Client: The target is a DUF1476 domain-containing protein from Roseobacteraceae: MSVLKQRKQSMETKFARDGELEFHARIRAFRSLAAWARSENGGTSADEEAFVKALIREDMRQPGDEAALAVARDHLGGLVEDARLRAKLEEFTRDARSAAMLAKAS

The starting minibinder is: SKLDKLRRRAFINFANIPSAAIFLGLTKSTAESLIVSAINEMFEKVRSLDEPLTEEIVEKILSTVLKNLRKSVLEALAAQ

Modelled complex:
Amino acid sequence: MSVLKQRKQSMETKFARDGELEFHARIRAFRSLAAWARSENGGTSADEEAFVKALIREDMRQPGDEAALAVARDHLGGLVEDARLRAKLEEFTRDARSAAMLAKAS
Amino acid sequence: SKLDKLRRRAFINFANIPSAAIFLGLTKSTAESLIVSAINEMFEKVRSLDEPLTEEIVEKILSTVLKNLRKSVLEALAAQ
Repeated sequence: MSVLKQRKQSMETKFARDGELEFHARIRAFRSLAAWARSENGGTSADEEAFVKALIREDMRQPGDEAALAVARDHLGGLVEDARLRAKLEEFTRDARSAAMLAKAS
Repeated sequence: SKLDKLRRRAFINFANIPSAAIFLGLTKSTAESLIVSAINEMFEKVRSLDEPLTEEIVEKILSTVLKNLRKSVLEALAAQ
């Protein structure tokens, strides 16, 4: 196997791993958001897991933060202002990406 | 280069989307079949072009294929 073929395959493997890490970071952010939302609305752990799946399903349908925020807003029934909800999603996304970068470095 | 960025986007999404699909309850076999179908769709769109292949056209084809793949995943989940 040539060095050039090995380097091309290594780059493609890196991109695939990056995609898997991005998804895991997205789940981690959504789980953090769901745990926080449970502290706000008093829901159960079953409600929390269903909410995480709804977030991921909506992210599949329409990627990006606006679709996720709409699902979260509906889940919370208006208990939390949109600005605070957005700030929490951004905070948890940053934390999850930091954790993913640490894992990638190993 | 723009072509390198498009290649990166393709590989990232072709890993990310099946990971999300499996999390949502698709079998690995079904998720892999949908990925193969998406790759074949991309090759068919390129092969059937009536005009020169440009980076703008490649980007449009990739965006369409990824949108169709996401839709197929959701349809497969609903069918379970």

Consultant: All structures and binding changes here are computed, not measured.

Client: What happens with N16V and R70I? The binder's Asn16, on helix 1, touches target Gly19, and its Arg70, on helix 3, touches target Met60 and Pro63.

Consultant: Predicted binding is much weaker. No reliable bound arrangement emerges, so neither swap can be singled out.

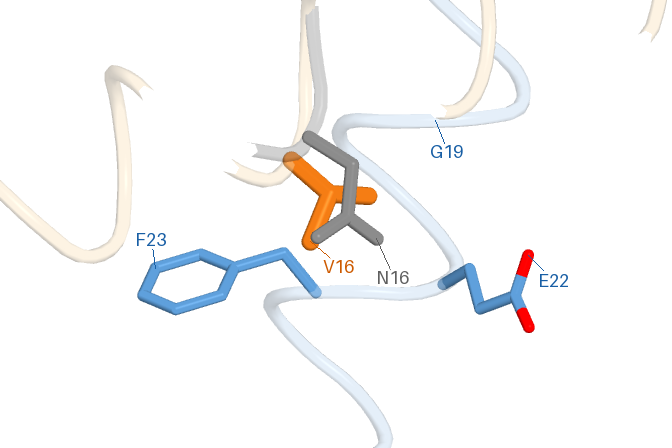
N16V near target Gly19, Glu22 and Phe23, with the old side chain gray, the new one orange and target residues blue. The close-ups each come from a single predicted structure, whose polar contacts are dashed; some don't hold up in repeat predictions, and the text doesn't count them.

Client: And R7L? Arg7, on binder helix 1, has no steady target contact.

Consultant: Predicted binding is essentially unchanged. Leucine finds no partner either, though binder Arg9 gains a salt bridge to target Glu22. The starting sequence remains the working design.

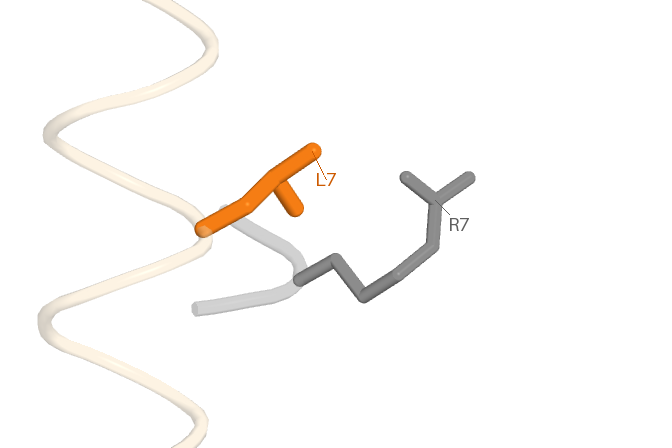
R7L, with no target residue close enough to show.

Client: What about A20R with F23Y, both on helix 1? Binder Ala20 touches the target's Phe23, while the binder's own Phe23 meets target Phe23, Ile27 and Ile56.

Consultant: This candidate has weaker predicted binding. Tyrosine adds a hydrogen bond to target Arg31. Arg20 forms a salt bridge with target Asp59 but sits near target Arg26, and binder Ile17 loses target Met60. Repulsion and crowding may outweigh the new bonds.

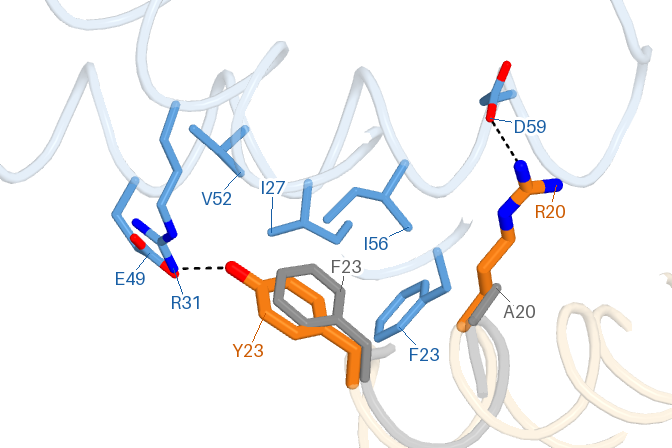
A20R and F23Y near target Phe23, Ile27, Arg31, Ile56 and Asp59.

Client: Take R8Q and L24F. On helix 1, Arg8 rests against target Phe15, and Leu24 against target Ile56 and Arg57.

Consultant: Predicted binding drops sharply, with no dependable placement for the binder. Either swap could be responsible.

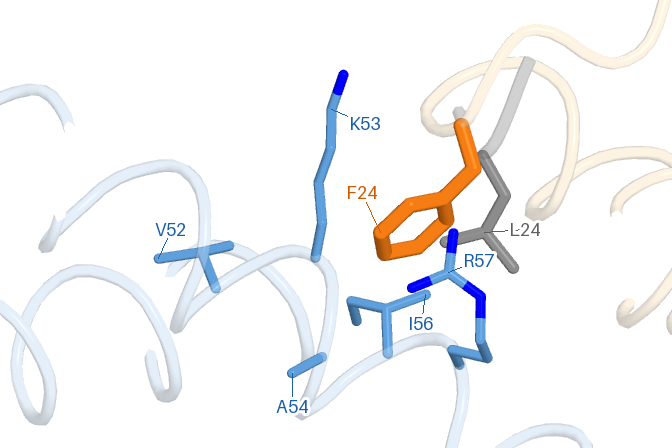
L24F overlaid on the working design's pose, near target Lys53, Ile56 and Arg57.

Client: How does I12T fare? Ile12, on helix 1, contacts target Asp18 and Gly19.

Consultant: Predicted binding improves, and this becomes the working design. Threonine touches target Phe15 and Gly19. A smaller, more polar side chain may sit more comfortably beside the target's acidic Asp18.

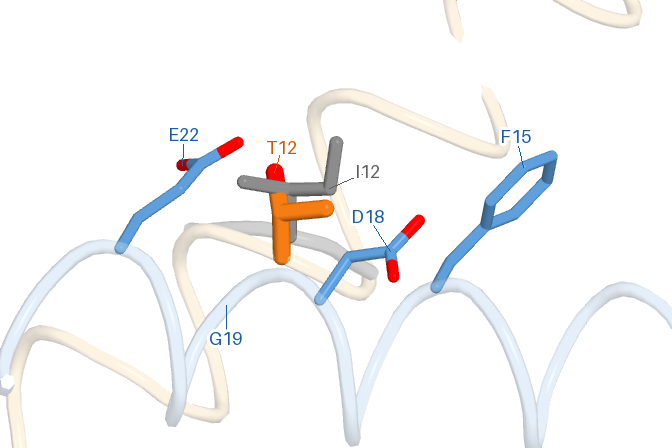
I12T near target Phe15, Asp18, Gly19 and Glu22.

Client: And A20G with F23Q? Binder Ala20 touches target Phe23, and binder Phe23 now lies against target Phe23, Ile27, Val52, Lys53 and Ile56.

Consultant: Predicted binding is far weaker, and the complex cannot be modelled convincingly. Both swaps withdraw nonpolar surface from a largely hydrophobic patch, which may explain it.

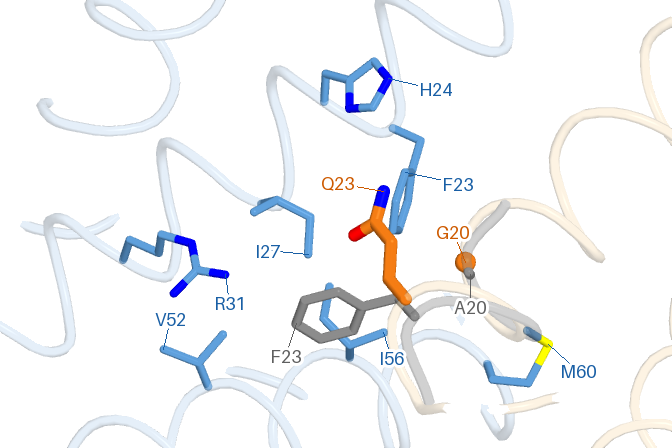
A20G and F23Q overlaid on the working design's pose, near target Phe23, Ile27 and Ile56.

Client: What of F23W and L74E? Binder Phe23 occupies that patch, and Leu74, on helix 3, touches target Met60 and Arg61.

Consultant: The pair greatly reduces predicted binding and leaves the pose uncertain. Tryptophan may be too bulky, or glutamate may suit the methionine poorly.

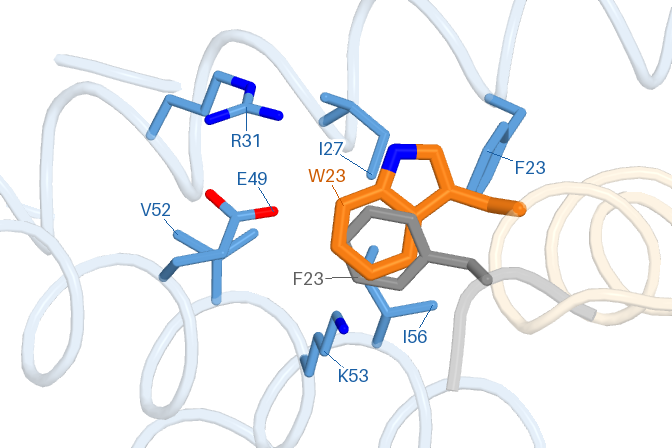
F23W near target Phe23, Ile27, Val52, Lys53 and Ile56.

Client: Suppose F23L comes with R70Y, replacing the same ring and the arginine beside target Met60 and Pro63.

Consultant: Predicted binding falls steeply. Leucine misses target Val52 and Lys53, and tyrosine trades target Pro63 for Arg61. Binder Thr12 and Ala15 also lose contacts, suggesting that helix 1 sits less snugly.

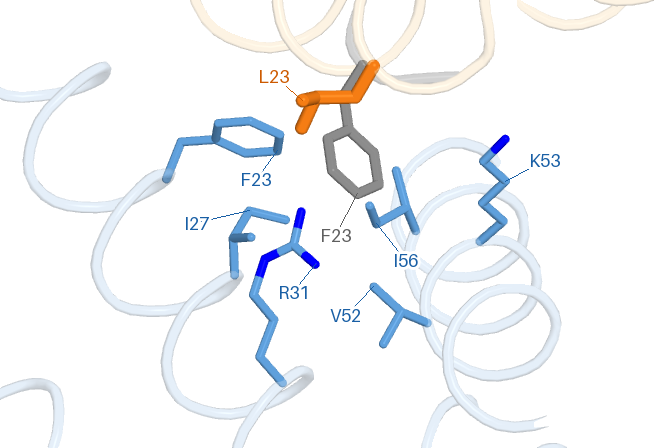
F23L near target Phe23, Ile27, Val52, Lys53 and Ile56.

Client: What about R47E? Arg47, on binder helix 2, has no steady partner on the target.

Consultant: Predicted binding is reduced. Glutamate has no partner either, so the contacts don't explain it. Reversing the charge might affect the binder's fold or overall electrostatics.

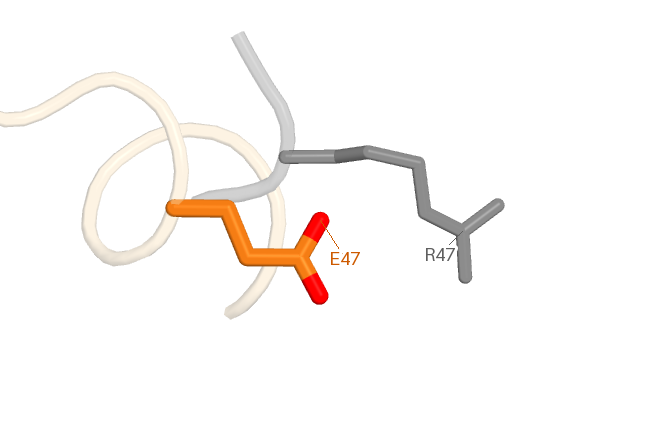
R47E, with no target residue within drawing range.

Client: And N16S with L74Q? Binder Asn16 touches target Gly19, and Leu74 touches target Met60 and Arg61.

Consultant: The candidate's predicted binding is much weaker. Serine keeps the Gly19 contact, while glutamine gives up both of leucine's partners for a hydrogen bond to the backbone of target Arg57. That lost packing is a plausible cause, though untested alone.

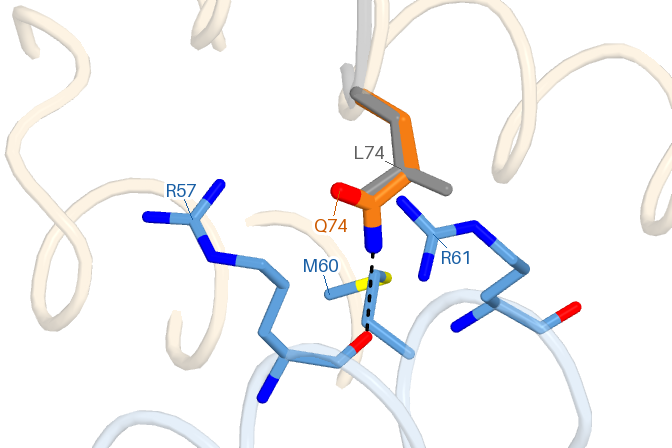
L74Q near target Arg57, Met60 and Arg61.

Client: How about N16F with F43E? Asn16 has just target Gly19, and Phe43, on binder helix 2, has no lasting target contact.

Consultant: Predicted binding is stronger, and both swaps enter the working design. Phe16 reaches target Glu22, Phe23 and Arg26, while binder Thr12 exchanges packing against target Phe15 for a hydrogen bond to its backbone. Glu43 stays clear of the target. The ring's wider coverage may help, but its share isn't isolated.

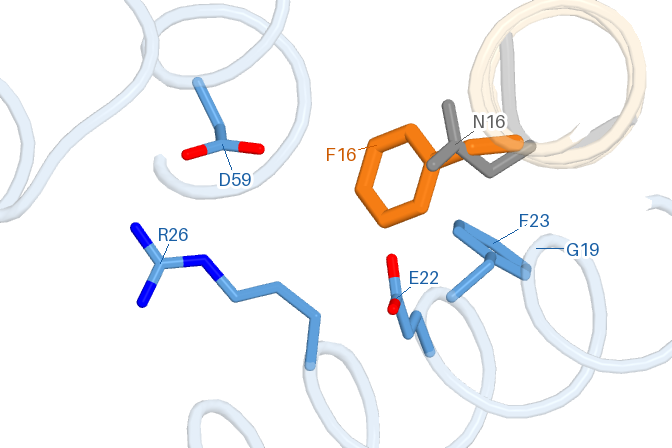
N16F near target Gly19, Glu22, Phe23 and Arg26.

Client: What do L3E and A15G do? On helix 1, Leu3 makes no steady target contact, and Ala15 touches target Ala16 and Gly19.

Consultant: They improve predicted binding, and both are carried forward. Glu3 has no partner, and Gly15 only grazes target Ala16, Gly19 and Glu20. Binder Arg7 now meets target Lys8, and Phe16 meets target Gly19, although Thr12 loses its hydrogen bond and some packing. Removing a methyl group may let the helices settle differently, but either swap could account for the gain.

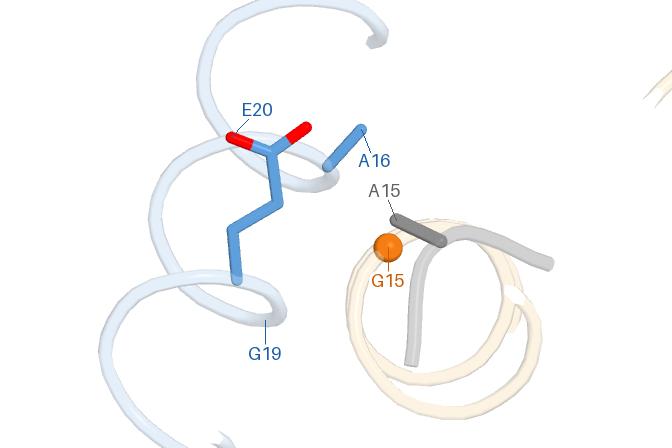
A15G near target Ala16, Gly19 and Glu20.

Client: Consider A20L with F23Y. Binder Ala20 touches target Phe23, and binder Phe23 spans the patch around target Ile27 and Ile56.

Consultant: Predicted binding is greatly reduced, and the binder shifts. Leucine takes up target Phe23, Ile27, Ile56 and Met60, while tyrosine leaves target Phe23 and Ile27 and hydrogen-bonds to target Arg31 and Glu49. Binder Arg7 loses its salt bridge to target Glu12. The larger residue at 20 may be displacing the ring.

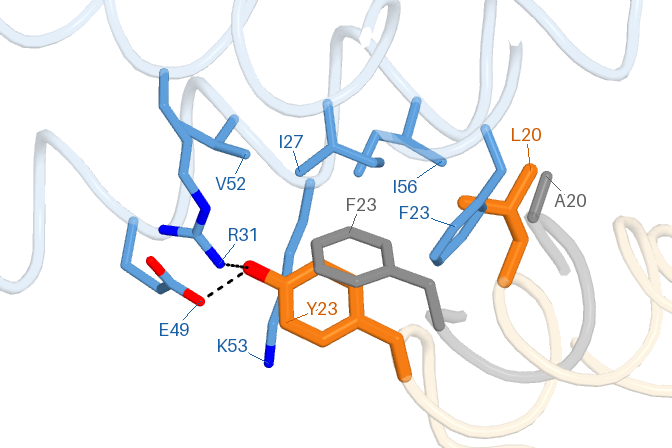
A20L and F23Y near target Phe23, Ile27, Arg31, Glu49 and Ile56.

Client: And F16L with L24Y? Binder Phe16 covers target Gly19, Glu22, Phe23 and Arg26, and Leu24 touches target Ile56 and Arg57.

Consultant: Much weaker predicted binding results, without a trustworthy pose. The earlier pair that put a ring at 24 fared similarly, so bulk there is a suspect.

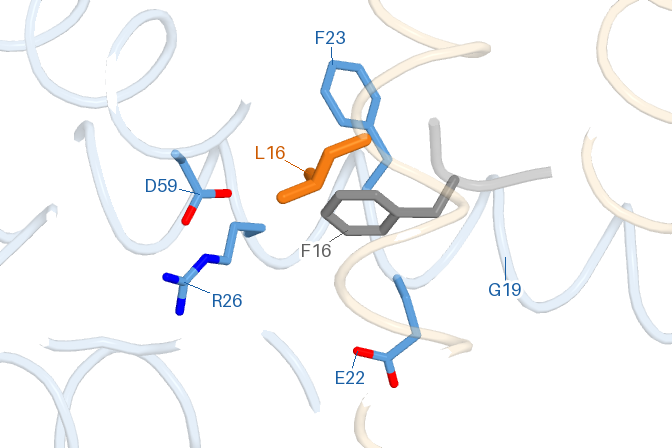
F16L near target Gly19, Glu22, Phe23 and Arg26.

Client: What does F23Y do alone, replacing the binder ring that meets target Phe23, Ile27, Val52, Lys53 and Ile56?

Consultant: Predicted binding holds about level, so the working design stays. Tyrosine keeps those partners except Val52 and hydrogen-bonds to target Glu49. This suggests the earlier F23Y pairs suffered from enlarging Ala20, alone or in combination with tyrosine.

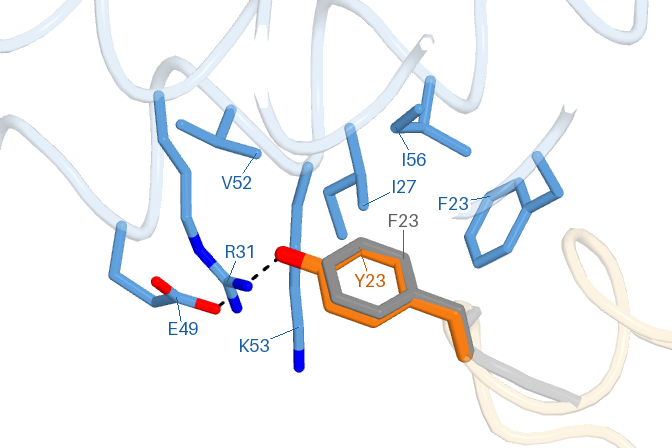
F23Y near target Phe23, Ile27, Glu49, Lys53 and Ile56.

Client: What about S19R and L74R? Ser19, on helix 1, touches target Phe23, and Leu74 touches target Met60 and Arg61.

Consultant: Predicted binding hardly changes, and neither is kept. Both arginines preserve those contacts. Arg19 adds a salt bridge to target Glu20, and Arg74 a hydrogen bond to the backbone of target Met60. Arginine's long carbon chain may stand in for leucine where glutamine's shorter one does not.

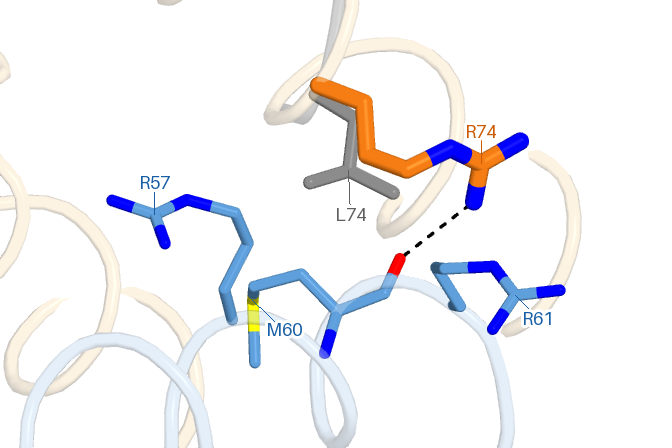
L74R near target Arg57, Met60 and Arg61.

Client: And F16Y, at the binder ring lying over target Gly19, Glu22, Phe23 and Arg26?

Consultant: Predicted binding is about the same, so Phe16 stays. Tyrosine retains the packing and hydrogen-bonds to target Asp59, perhaps only repaying the cost of taking those polar groups out of water.

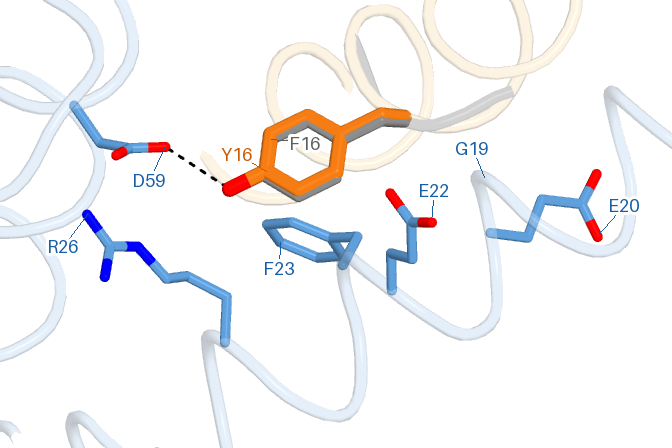
F16Y near target Glu22, Phe23, Arg26 and Asp59.

Client: How does F16I do with L24F? They replace that ring and the leucine against target Ile56 and Arg57.

Consultant: Predicted binding weakens greatly. Isoleucine reaches only target Gly19 and Glu22. Phe24 spreads onto target Lys53 and Met60, while binder Phe23 loses target Ile27 and Lys53, and binder Ile17 loses Met60. The new ring may be crowding out its neighbours.

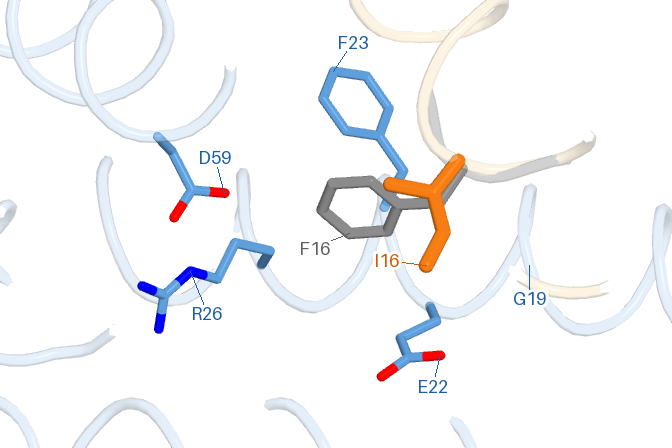
F16I near target Gly19, Glu22, Phe23 and Arg26.

Client: And T12I with F16K? Binder Thr12 now only brushes target Phe15, Gly19 and Glu22, while Phe16 covers target Gly19, Glu22, Phe23 and Arg26.

Consultant: Predicted binding is roughly unchanged, so the pair isn't adopted. Isoleucine rests against target Phe15, and lysine touches only target Gly19. The swaps may offset each other, but a ring at 16 appears dispensable here.

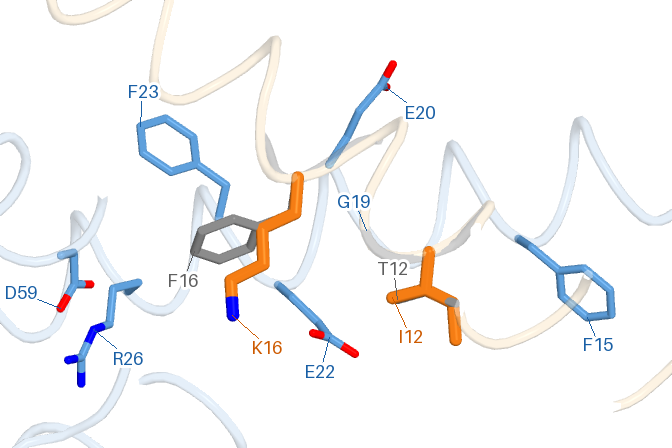
T12I and F16K near target Phe15, Gly19, Glu22, Phe23 and Arg26.

Client: Which design comes out best?

Consultant: The one carrying L3E, I12T, A15G, N16F and F43E. Its predicted binding is far stronger than the start's, with a confidently modelled interface: SKEDKLRRRAFTNFGFIPSAAIFLGLTKSTAESLIVSAINEMEEKVRSLDEPLTEEIVEKILSTVLKNLRKSVLEALAAQ

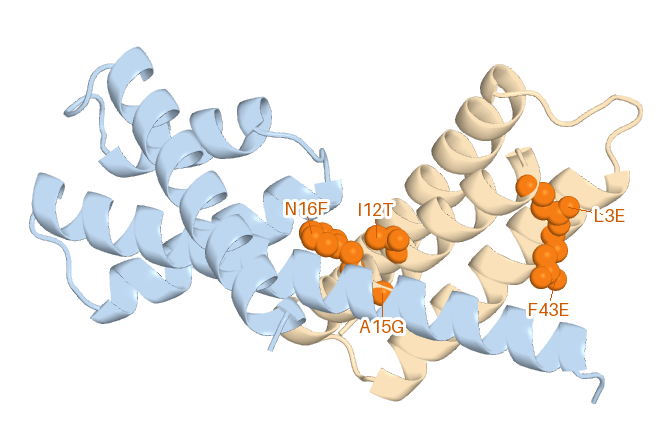
The final complex, with the target pale blue, the binder pale orange and changed side chains as orange spheres.

Client: So what does this target want from a binder?

Consultant: The predictions favor mostly nonpolar packing from helices 1 and 3. Centrally, they favor phenylalanine or tyrosine at binder position 23 against target Phe23, Ile27 and Ile56, flanked by a small Ala20 and by Leu24. Binder Ile17, Arg70, Val73 and Leu74 gather around target Met60, and arginine also appears tolerated at 74.

Along helix 1, binder Arg8 and Phe11 cover target Phe15, and Arg7 pairs with target Glu12. The best design has small residues at 12 and 15 and a ring at 16, though lysine there does about as well alongside Ile12.

The predictions argue against reversing Arg47's charge and, less certainly because the swaps come in pairs, against enlarging Ala20, placing a ring at 24, replacing Arg70, putting leucine, glutamine or tryptophan at 23, or putting glutamine or glutamate at 74. Extra hydrogen bonds and salt bridges are no guarantee of stronger predicted binding.